# Reshaping a nanobody against a TusA family sulfurtransferase

The target is a TusA family sulfurtransferase from Piscirickettsiaceae: MPEALEIDATGLKCPMPVIKLQQQVRRCEPGQLLKLLTTDKAAEKDVRSWCRLNRHDFLSIETLSQHQLLTIRVNAKES

The starting binder is a nanobody: QVQLQESGGGLVQAGGSLRLSCAASGNLSDLGPMGWYRQAPGKEREFVAAINTKGKGHYADSVKGRFTISRDNAKNTVYLQMNSLKPEDTAVYYCASILFNYWGQGTQVTVSS

Numbering is sequential along each chain, not an antibody scheme. Every structure and binding outcome here comes from computation, with nothing measured.

The target site combines a loop, K13 to P15, with helical surfaces spanning M16 to R27 and D46 to N54. The binder's P33 (CDR1) and A50 (CDR2) rest on target P15, while its H58 (CDR2) hydrogen-bonds to the target's C14 backbone. In CDR3, I98 lies against target P15 and I19, L99 against V18 and D46, and F100 against L53, while N101 hydrogen-bonds to N54. From the framework, F47 covers target M16 and I19, Y37 hydrogen-bonds to Q22, and E44 forms a salt bridge with R27.

Each trial modifies the current lead, initially this starting design.

## Trial 1: L99->Y and N101->Y

With L99->Y and N101->Y introduced, predicted affinity falls. The variant has no reliable pose. The tyrosines may be too bulky for leucine's place against target V18 and D46, or for asparagine's hydrogen bond to target N54.

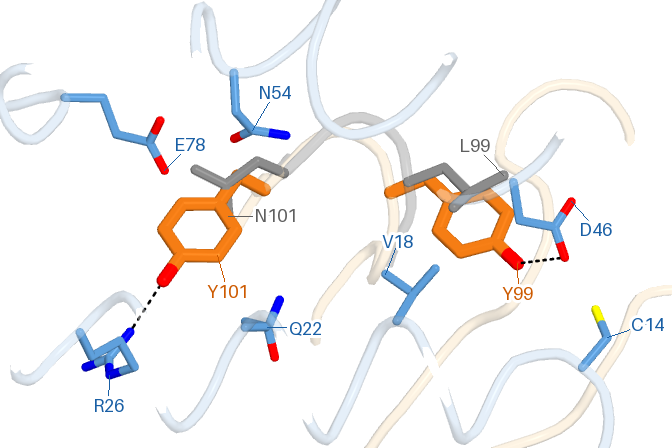
L99->Y and N101->Y with target V18, D46 and N54, showing old side chains in gray, new ones in orange and target residues in blue. These views use one predicted model apiece and draw its polar contacts as dashes; some don't hold up in repeat predictions, and the text doesn't count them.

## Trial 2: P33->V and I98->V

The P33->V and I98->V replacements severely compromise predicted affinity. Both original residues touch target P15, and the variant cannot be placed confidently. Changing both may disturb that nonpolar patch, though their separate effects are unknown.

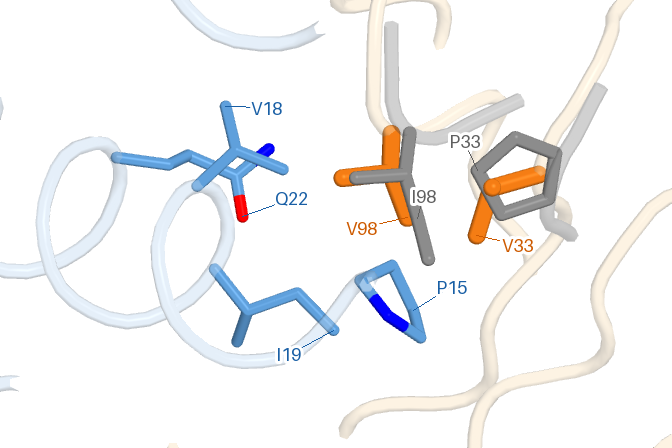
P33->V and I98->V with target P15, V18 and I19.

## Trial 3: P33->G and L99->T

The predicted effect of P33->G and L99->T is much weaker binding. No dependable pose emerges. Glycine removes the ring that meets target P15, and threonine offers target V18 less hydrocarbon, so lost packing is a plausible cause.

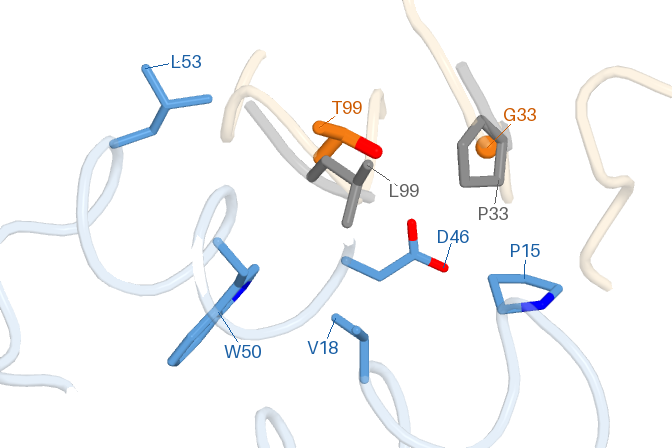
P33->G and L99->T laid onto the earlier design's pose, with target P15, V18 and D46.

## Trial 4: I98->F and N101->Q

The I98->F, N101->Q variant is predicted to bind far worse than the current lead. Its placement is uncertain. Phenylalanine may crowd target P15 and I19, while glutamine's extra length could misalign the amide that bonds to target N54.

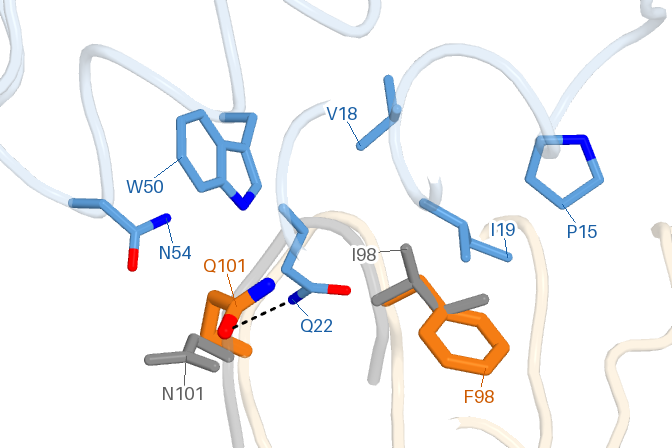
I98->F and N101->Q with target P15, I19 and N54.

## Trial 5: I98->V and L99->I

Relative to the current lead, I98->V and L99->I make the modelled interaction stronger. V98 keeps target P15 and I19, adds V18, and gains a backbone hydrogen bond to Q22. I99 retains target V18 and D46 and also reaches S49. The reshaped pair may let CDR3 settle more snugly, and both are carried forward. Valine's presence here makes P33->V the likelier problem in trial 2.

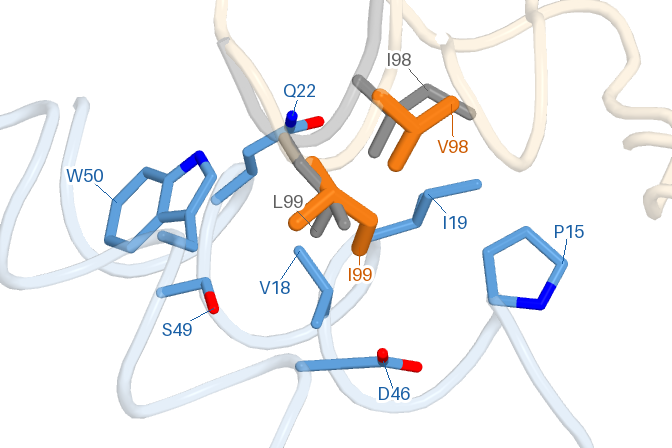
I98->V and L99->I with target P15, V18, I19, Q22, D46 and S49.

## Trial 6: I99->L and N101->G

Together, I99->L and N101->G appear detrimental to predicted binding. Leucine gives up target S49, and glycine has no amide side chain to bond with target N54. Binder V98 also loses target P15 and its bond to Q22, suggesting that the disturbance spreads along CDR3.

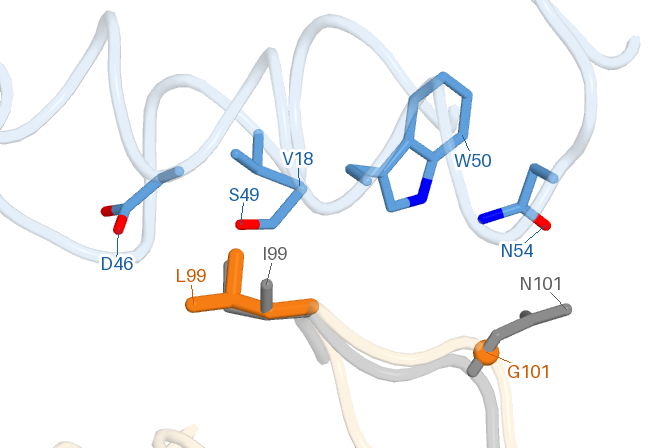
I99->L and N101->G with target V18, D46, S49 and N54.

## Trial 7: V98->F and I99->F

With V98->F and I99->F in place, computed affinity drops sharply. No credible pose remains. Adjacent aromatic rings probably overfill the space along target V18, I19 and D46 that the smaller branched residues occupy.

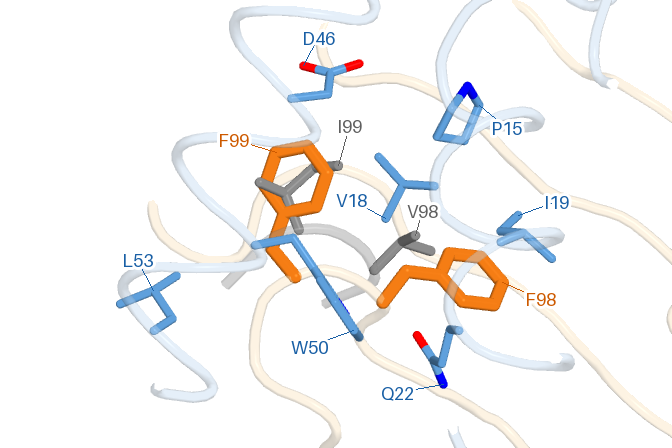
V98->F and I99->F with target P15, V18, I19 and D46.

## Trial 8: I99->L and N101->D

The I99->L and N101->D replacements reduce predicted affinity. L99 loses target S49 but gains a backbone hydrogen bond to N54, and binder V98 leaves target P15. D101 only grazes target Q22 and N54. Aspartate matches asparagine's size but adds charge and cannot donate a side-chain hydrogen bond, which may matter here.

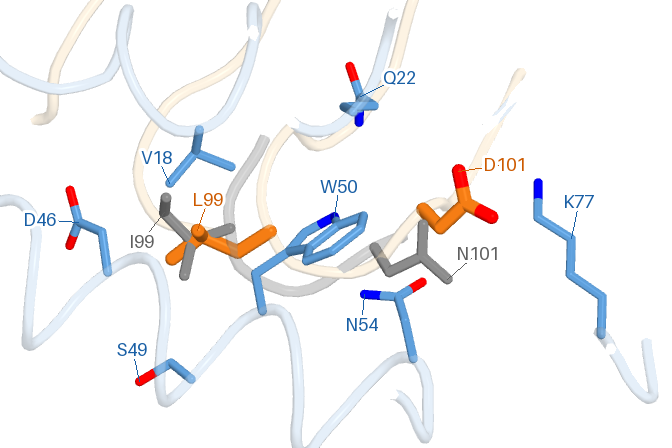
I99->L and N101->D with target V18, Q22, D46, S49 and N54.

## Trial 9: P33->T and F100->D

The expected effect of P33->T and F100->D is that predicted binding gets far weaker. The variant finds no convincing pose. Both replacements put polar groups against nonpolar target residues, P15 and L53, and burying aspartate's charge could be especially costly.

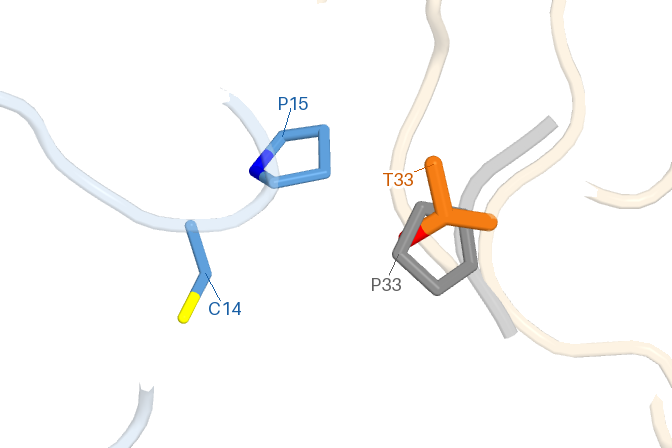
P33->T with target C14 and P15.

## Trial 10: A50->F and H58->I

In the model, the A50->F, H58->I variant looks like a much worse binder than the current lead. Its position is unresolved. Phenylalanine may not fit where alanine meets target P15, and isoleucine cannot reproduce histidine's hydrogen bond to the target's C14 backbone.

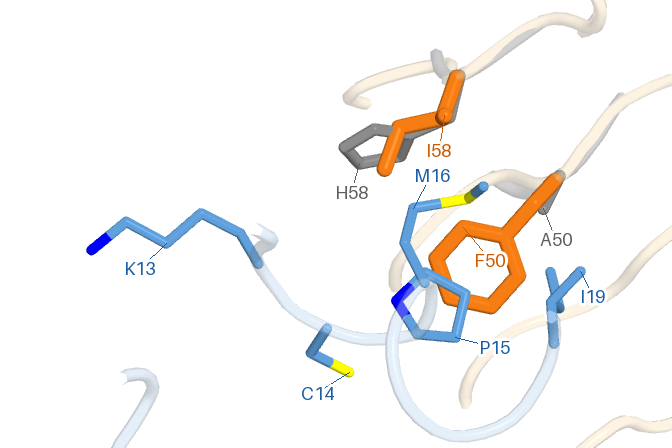
A50->F and H58->I laid onto the earlier design's pose, with target C14, P15 and M16.

## Trial 11: K56->D and F100->H

Relative to the current lead, K56->D and F100->H strengthen the predicted interaction. Histidine preserves a flat ring against target L53. CDR2 position 56 makes no lasting target contact before or after its charge reversal, and binder Y37 loses its bond to target Q22. These contacts do not explain the gain. Both replacements join the current lead.

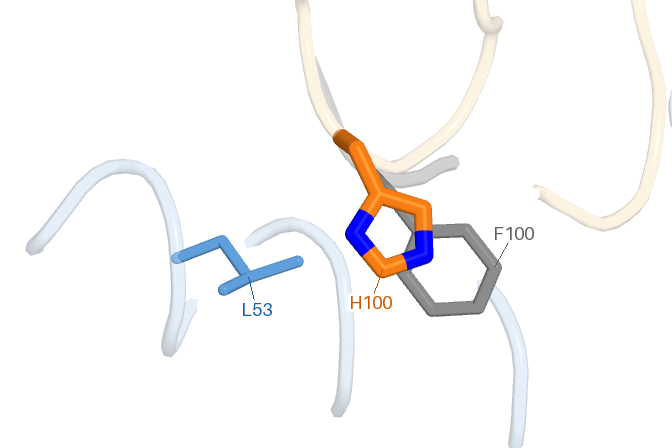
F100->H with target L53.

## Trial 12: N52->S and I99->L

N52->S and I99->L appear beneficial to modelled binding. In CDR2, N52 rests on target C14, whereas the smaller serine only brushes C14 and P15. Leucine keeps target D46, gives up V18, S49 and W50, and gains a backbone hydrogen bond to N54. Binder V98 loses target P15.

The new bond alone is an unconvincing explanation, since trial 8 has it too. Leucine's acceptability here points toward the N101 replacements in trials 6 and 8, although the surrounding sequence differs. Both changes are kept.

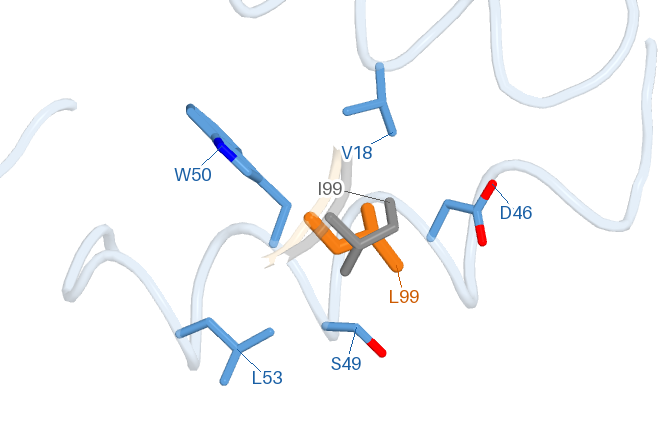
I99->L with target V18, D46, S49, W50 and L53.

## Trial 13: V98->F and H100->L

With V98->F and H100->L introduced, predicted affinity falls steeply. The new side chains still touch target I19 and L53, respectively, but position 98 loses its backbone bond to target Q22, and binder H58 loses target K13. The bulky phenylalanine may displace the loop, though leucine could also contribute.

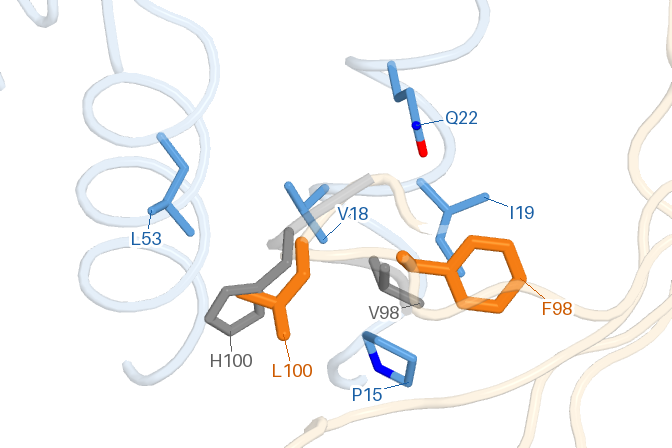
V98->F and H100->L with target I19, Q22 and L53.

## Trial 14: V98->A and N101->Y

The V98->A and N101->Y replacements greatly compromise computed affinity. No trustworthy pose results. Alanine may be too short to cover target I19. N101 makes only glancing contact with target N54 in the current lead, so any harm from tyrosine may come from its bulk.

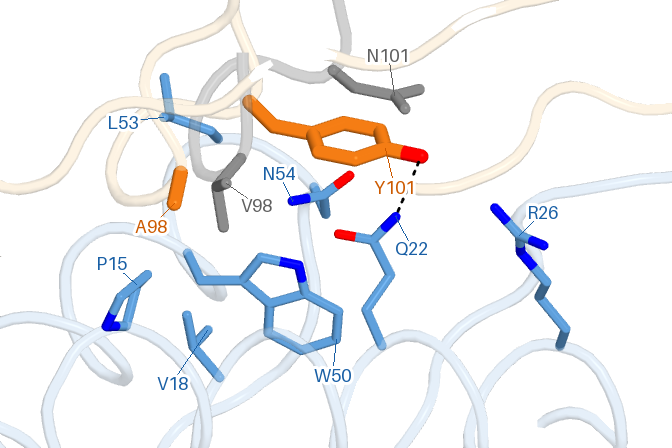
V98->A and N101->Y with target V18, Q22 and N54.

## Trial 15: P33->E and V98->T

The computed effect of P33->E and V98->T is a large loss of binding strength. The binding arrangement becomes uncertain. Glutamate brings charge to target P15, while threonine keeps valine's shape but offers a hydroxyl near target I19. Either could spoil nonpolar packing.

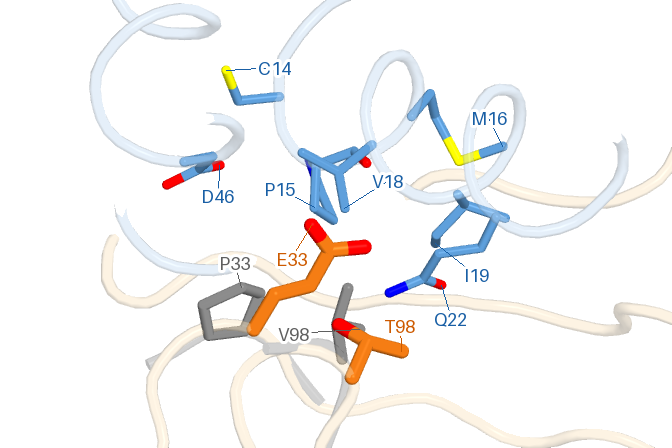
P33->E and V98->T laid onto the earlier design's pose, with target P15, I19 and Q22.

## Trial 16: P33->F and L99->M

The P33->F, L99->M variant is predicted to bind worse than the current lead. F33 keeps target P15 and adds C14 and D46, while M99 keeps leucine's contacts and adds target S49 and W50. Binder Y37 regains its bond to target Q22 and binder H58 reaches target P15, but V98 loses its backbone bond to Q22. That loss may matter, and broader contact need not mean better fit.

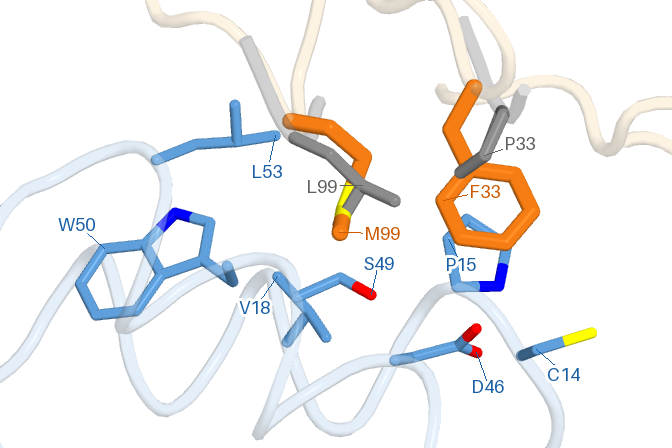
P33->F and L99->M with target C14, P15, D46, S49 and W50.

## The final design

The best design comes from trial 12: QVQLQESGGGLVQAGGSLRLSCAASGNLSDLGPMGWYRQAPGKEREFVAAISTKGDGHYADSVKGRFTISRDNAKNTVYLQMNSLKPEDTAVYYCASVLHNYWGQGTQVTVSS

It differs from the start by N52->S, K56->D, I98->V and F100->H, with position 99 back to leucine. Its modelled interface is confident, and its predicted binding is far better than the starting design's.

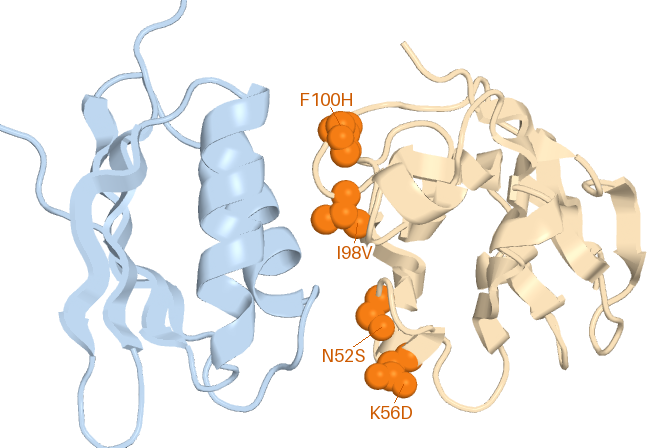
The whole final complex, with the target pale blue, the binder pale orange and side chains that differ from the start as orange spheres.

## What this target wants from a binder

Because replacements come in pairs, individual preferences remain inferences. In CDR3, the predictions favor a compact, nonpolar valine at 98, against target I19, with its backbone bonded to target Q22. They favor leucine or isoleucine at 99, beside target D46, and a ring such as histidine at 100, against target L53. Asparagine is best retained at 101, even though its contact with target N54 fades.

Elsewhere, they favor keeping binder P33 against target P15, a small residue at 50, and H58 bonded to the target's C14 backbone. Binder S52 and D56 accompany gains without a clear structural reason. The framework's F47 packing on target M16 and I19, and its E44 salt bridge to target R27, persist but go untested.

The predictions argue against aromatic bulk at 98, 99 or 101, shrinking 98 to alanine, and placing polar or charged side chains against target P15 and I19.